# Mutating a minibinder against a Mycena venus lectin domain protein

The target was the ricin B lectin domain-containing protein from Mycena venus.

Target sequence: MILSDFQGNILDNSFANPKFPPIANNAVIGQSPNSPPTGTGQQWMWRTANATLGTLSIQNAVNGVWLSYPGATNPDQLSSFVGATTQLSQSQALAFRLFCSDTENSTYIAERESGFMLTSWPAEIGSPTTPVTYDGGALRPEQLWTFEYQPSA

Starting binder: RRIRIRREGFREFIRLLIRVMADDDADRDDYARLQEAFEGVFEDDVSDIDQARFNTVFAQYRPSFLRAQDPDASDEERDEEADALLDLILRKLR

Predicted structure:
Amino acid sequence: MILSDFQGNILDNSFANPKFPPIANNAVIGQSPNSPPTGTGQQWMWRTANATLGTLSIQNAVNGVWLSYPGATNPDQLSSFVGATTQLSQSQALAFRLFCSDTENSTYIAERESGFMLTSWPAEIGSPTTPVTYDGGALRPEQLWTFEYQPSA
Amino acid sequence: RRIRIRREGFREFIRLLIRVMADDDADRDDYARLQEAFEGVFEDDVSDIDQARFNTVFAQYRPSFLRAQDPDASDEERDEEADALLDLILRKLR
């Protein structure tokens, strides 16, 4: 799937390359859409984290890394000042709960323990990129993600 | 506060990054060397949190930086560009 923010940027595994070894703590940002976004670091997959609790992890389709947070994770450190990063295994991935909105194919993506939401910040004028962080939820437009599945055809 | 970067390590990484990204024939060993060089950018006392803060800003400016590079630049010119990028990133993190 492709995850679009309120301003039309795409959740992007920033340095995803099939030839580049996957690394931990690589930045995940909001980036202008690739043409096409499929087969690039802009393609992600929902993965079950805990079926009983109904939580999901998010895995990159290009190199199999997981949407997460830097290795010394602490609930007090989930903040707007620290960007989302990759981790190499699902055990190191954040687990999320989805809160669907009234808008079709749109959801808030909240970390299951803290409730902090995946947030894309407004881009500076003329910038094609923005930081993506985990910020205290208030159900703001910056925290609403539109998802689109790419058909196999 | 201040993220401690090995300036010569960053210069070496940038020179390698420019070469590898411009080379259509770059192979797995070239990308492995690039990853190894990147690991040498941070001083040993830099936390994963601070590395992530640096990496987010670097990722935001990296595409524009690479597009602006002169393919005929000398190593000295490459190092000057790397220093300027590093100073920009560190200013954004203050």

All structures and changes in binding described here were predicted, and none was measured.

## Step 1: D48L

Binder D48, in helix 3, lay against target P70. According to the prediction, D48L made the binder far worse at holding the target than the starting design, which served as the reference. The variant could not be placed reliably, but the loss suggested that this position suits an acidic side chain better than a hydrophobic one.

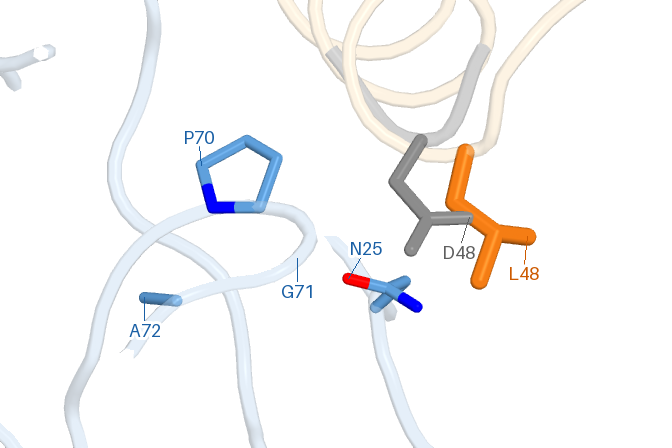
D48L near target N25, P70 and G71, with the old side chain gray, the new one orange and target residues blue. In every panel, a dashed line is a polar contact in that particular model; the discussion ignores those that don't recur across predictions.

## Step 2: D24F

Binder D24, in a loop, only grazed target K19. Carrying D24F, the design was predicted to be a much weaker binder than the reference. No dependable binding mode emerged. Aspartate may have supported the loop's shape or offered a favorable charge near the lysine.

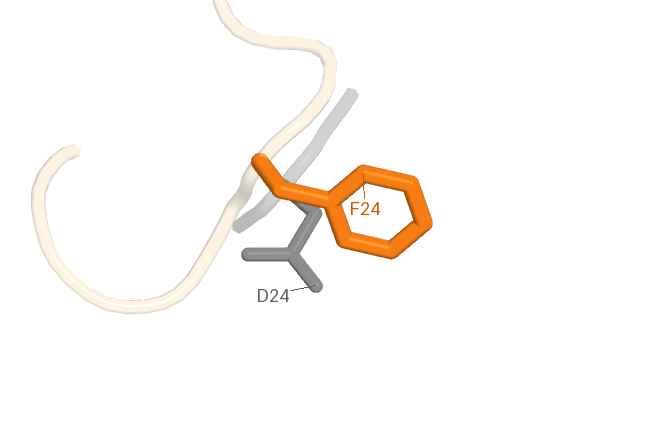
D24F, with the variant laid onto the reference pose.

## Step 3: R28H+Y31R

In binder helix 2, R28 brushed target K19, while Y31 rested against target N17, K19 and F20. Predicted binding under R28H+Y31R was severely impaired. H28 made no steady contact, R31 kept only K19, and binder A26 lost its backbone hydrogen bond to K19. Replacing an aromatic ring with a positive charge beside a lysine was a plausible cause, although neither mutation was tested alone.

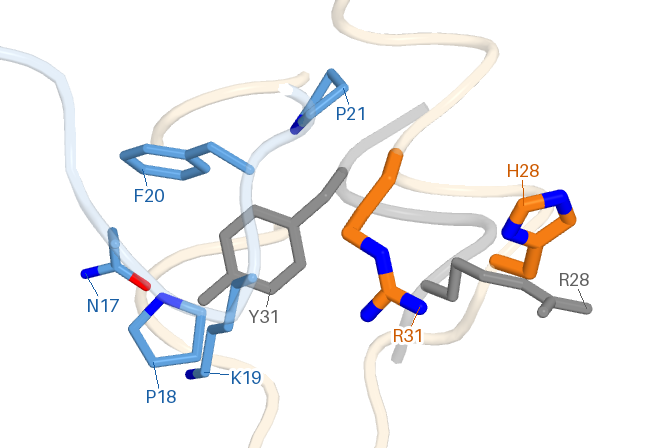
R28H+Y31R with target N17, K19 and F20.

## Step 4: Y31N

Binder Y31, the helix 2 partner of target N17, K19 and F20, was next changed on its own. Y31N was expected to lower affinity for the target sharply. The resulting pose was uncertain. Asparagine was probably too small and polar to replace a ring lying against phenylalanine and the lysine's carbon chain.

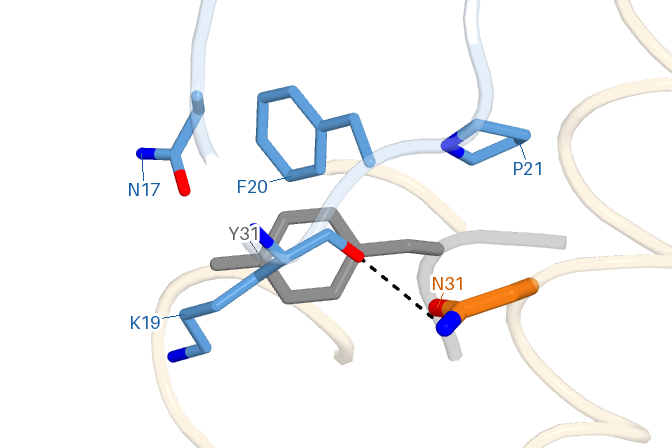
Y31N with target N17, K19, F20 and P21.

## Step 5: Q35M+Q60L

Binder Q35, in helix 2, touched target I23. Binder Q60, in helix 3, touched target T129 and T130 and made a backbone hydrogen bond to T129. When Q35M+Q60L was modeled, the complex was greatly stabilized, and this variant became the reference.

M35 reached target F15, F20 and P21 as well as I23. L60 retained the glutamine's contacts and added target I29 and P131. Elsewhere, binder R28 settled against target K19 and binder Y61 formed a hydrogen bond to target E124. Both new side chains probably suited their hydrophobic surroundings better than glutamine, but their contributions could not be separated.

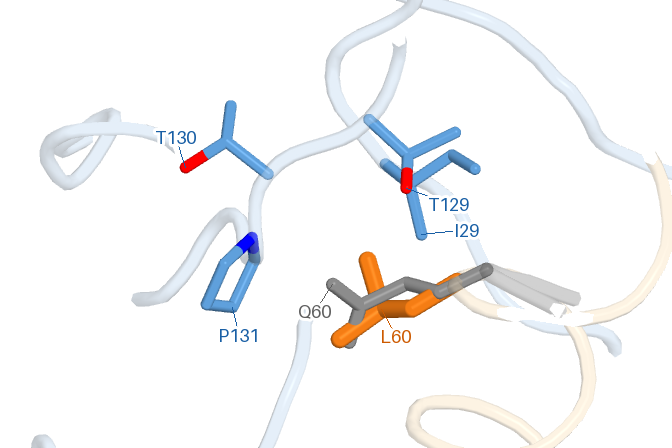
Q60L with target I29, T129, T130 and P131.

## Step 6: T56M

Binder T56, in helix 3, made only glancing contact with target A27, I29, G83 and P131. According to the prediction, T56M made the binder worse at holding the target. Methionine packed against those same residues, so the contacts did not explain the loss. Fitting in the longer side chain may have introduced strain.

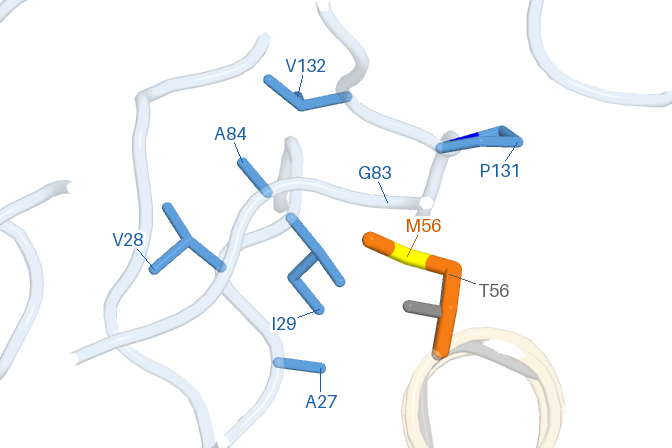
T56M with target A27, I29, G83 and P131.

## Step 7: A52F

Binder A52, in helix 3, sat against target P70. With A52F, the design was predicted to bind far more weakly than the reference. It found no trustworthy pose, possibly because a phenyl ring could not fit where a methyl group already met the target.

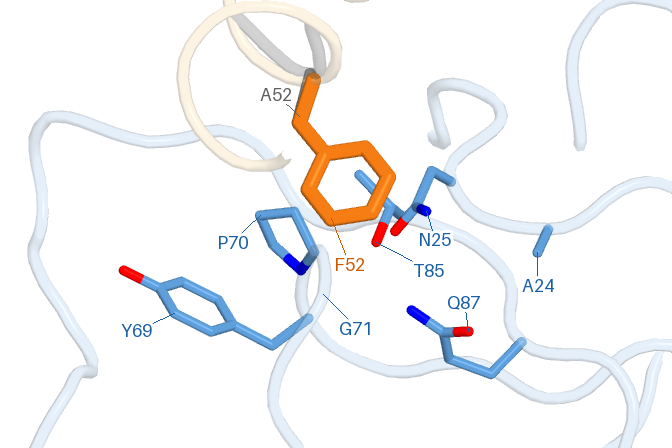
A52F laid onto the reference pose, near target N25, Y69, P70 and T85.

## Step 8: Y31T+L34D

In helix 2 of the reference, Y31 leaned on target K19 and F20, and L34 lightly touched F20. Computed binding under Y31T+L34D was badly impaired. The binder's placement became uncertain. Losing the ring and putting a charge beside a hydrophobic patch could each have contributed.

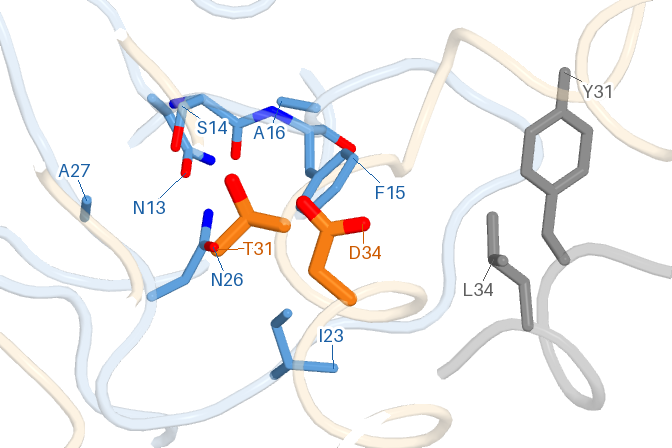
Y31T+L34D laid onto the reference pose, with target S14, F15 and I23.

## Step 9: K92H

Binder K92, in helix 4, formed a salt bridge with target E124. K92H was expected to lower affinity greatly. H92 scarcely reached E124, and the hydrogen bond from binder Y61 to that glutamate also disappeared. Histidine, shorter and mostly neutral, probably could not replace the lysine's reach and charge.

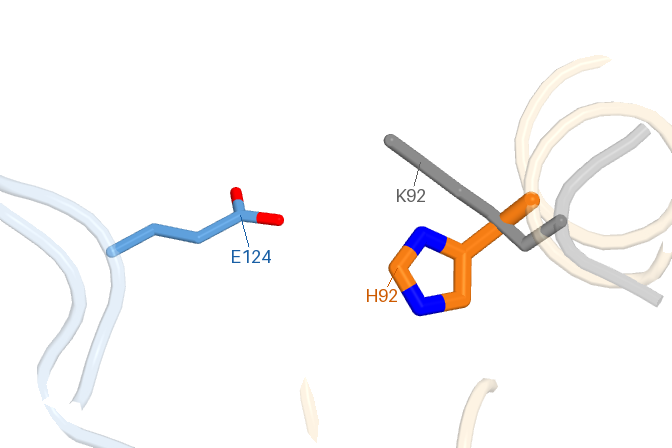
K92H with target E124.

## Step 10: M35Y+L60V

Binder M35 contacted target F15, F20, P21 and I23, while binder L60 contacted target I29, T129, T130 and P131. When M35Y+L60V was modeled, the complex was destabilized. Y35 lost F15 and P21, V60 lost I29 but kept the backbone hydrogen bond to T129, and the salt bridge from binder K92 disappeared. Rigid tyrosine may have fitted less well than flexible methionine, or valine may have been too short.

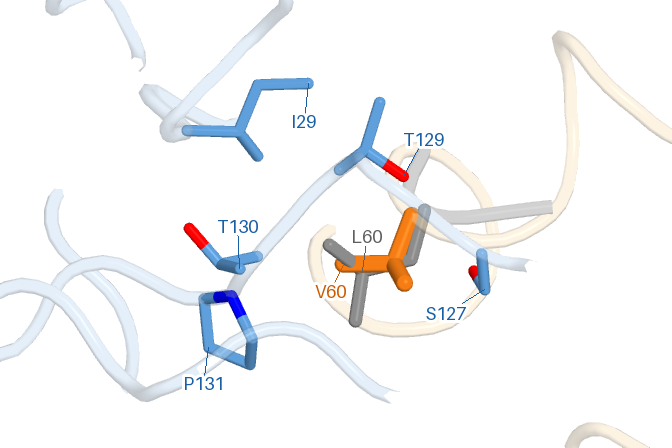
L60V with target I29, T129, T130 and P131.

## Step 11: N55V

Binder N55, in helix 3, made a hydrogen bond to the backbone of target N25. According to the prediction, N55V left the binder much worse at holding the target. V55 only skimmed target N25, N26 and A27, and binder M35, D48 and I49 lost contacts too. The hydrogen bond, which a valine side chain cannot make, probably helped seat the helix.

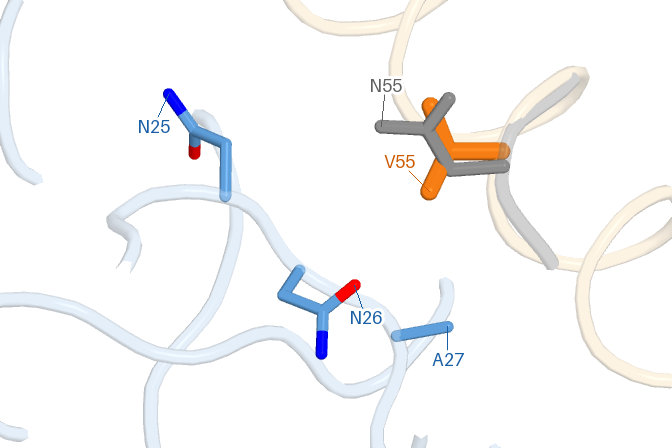
N55V with target N25, N26 and A27.

## Step 12: A26Y+D48N

Binder A26, in a loop, made a backbone hydrogen bond to target K19, and binder D48 now lay against target G71. Carrying A26Y+D48N, the design was predicted to be a far weaker binder than the reference. Y26 lost the hydrogen bond, and N48 only grazed target N25, P70 and G71. The bulky ring may have shifted the loop, or the missing charge may have mattered, as D48L had suggested.

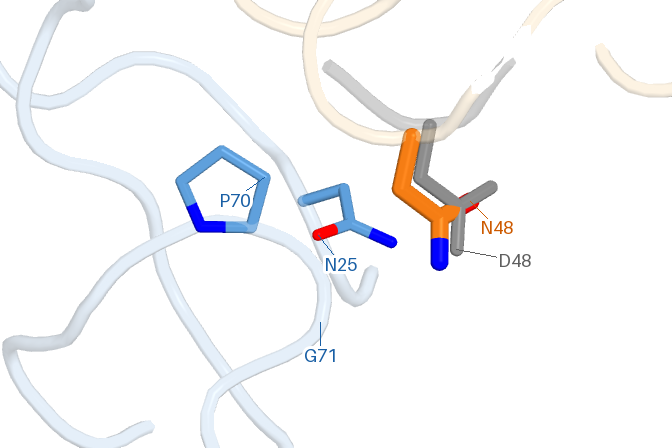
D48N with target N25, P70 and G71.

## Step 13: L60Y

Binder L60, in helix 3, nestled among target I29, T129, T130 and P131. Modeled binding under L60Y was heavily impaired. No reliable pose was obtained. A site that accepted leucine probably lacked room for the larger, polar-tipped ring.

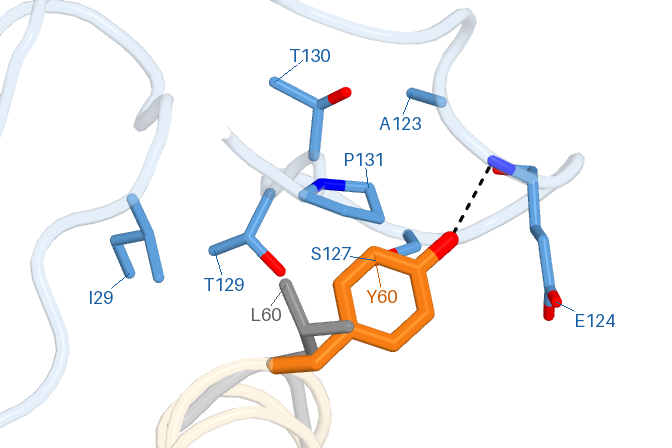
L60Y with target I29, E124, T129, T130 and P131.

## Step 14: S47D

Binder S47, in the loop before helix 3, had no persistent contact with the target. S47D was expected to raise affinity, and the variant became the reference. D47 made no steady contact either, but binder D48 gained contact with target N25 while binder I49 lost target V82. These shifts did not clearly explain the gain. Aspartate often caps the start of a helix, so the effect may have been indirect.

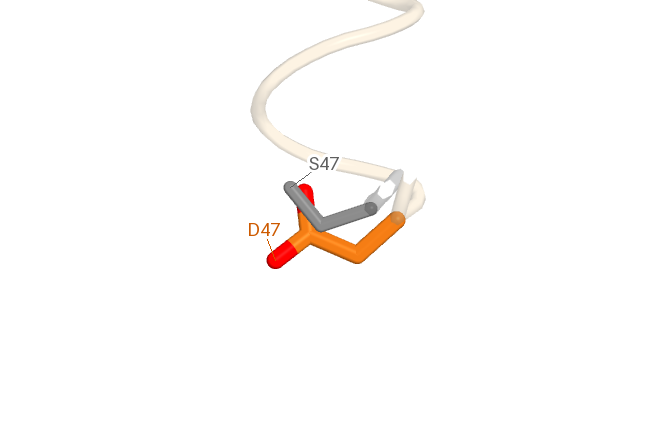
S47D, with no target residue close enough to be drawn.

## Step 15: Y31F

Binder Y31, in helix 2, still rested on target K19 and F20. When Y31F was modeled, the complex was destabilized. F31 kept F20 but lost K19, and binder D48 lost target N25. The hydroxyl therefore appeared to help, while the larger penalty for Y31N in an earlier reference suggested that the ring mattered too.

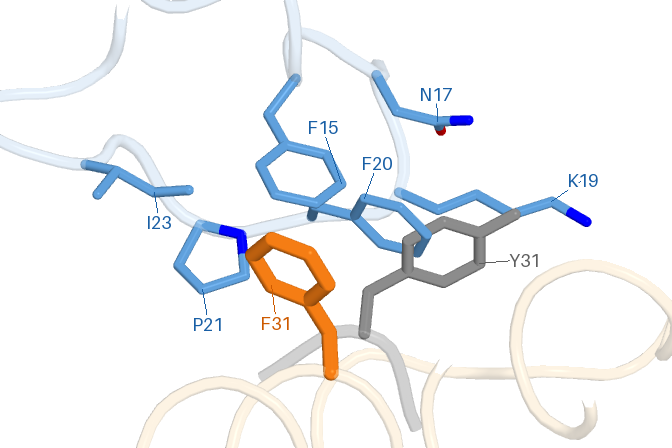
Y31F with target N17, K19 and F20.

## The final design

The best design carried Q35M+S47D+Q60L. It was predicted to bind far better than the start, and its interface was modeled with confidence.

Final binder: RRIRIRREGFREFIRLLIRVMADDDADRDDYARLMEAFEGVFEDDVDDIDQARFNTVFALYRPSFLRAQDPDASDEERDEEADALLDLILRKLR

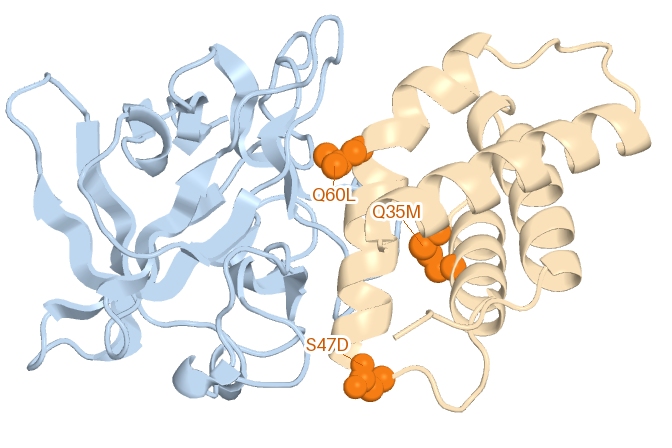
The final complex, with the target pale blue, the binder pale orange and the side chains of Q35M+S47D+Q60L as orange spheres.

## What this target wanted from a binder

The predictions favored medium-sized hydrophobic side chains on two patches: binder M35 against target F15, F20, P21 and I23, and binder L60 against target I29 and the T129 to P131 loop. They also favored tyrosine at binder position 31, beside target K19 and F20, and a small residue at position 52, facing target P70.

Among polar features, they favored keeping binder N55 for its hydrogen bond to the target N25 backbone, binder K92 for its salt bridge with target E124, and the binder loop at D24 and A26 for its backbone hydrogen bonds to target K19. Aspartate was preferred at binder positions 47 and 48.

The changes to avoid, by these predictions, were aromatic rings at binder positions 24, 52 and 60, methionine at 56, and removal of the charge at 48 or 92 or the hydrogen-bonding group at 31 or 55. Added hydrophobic contact seemed to help only where the side chain fitted the space available.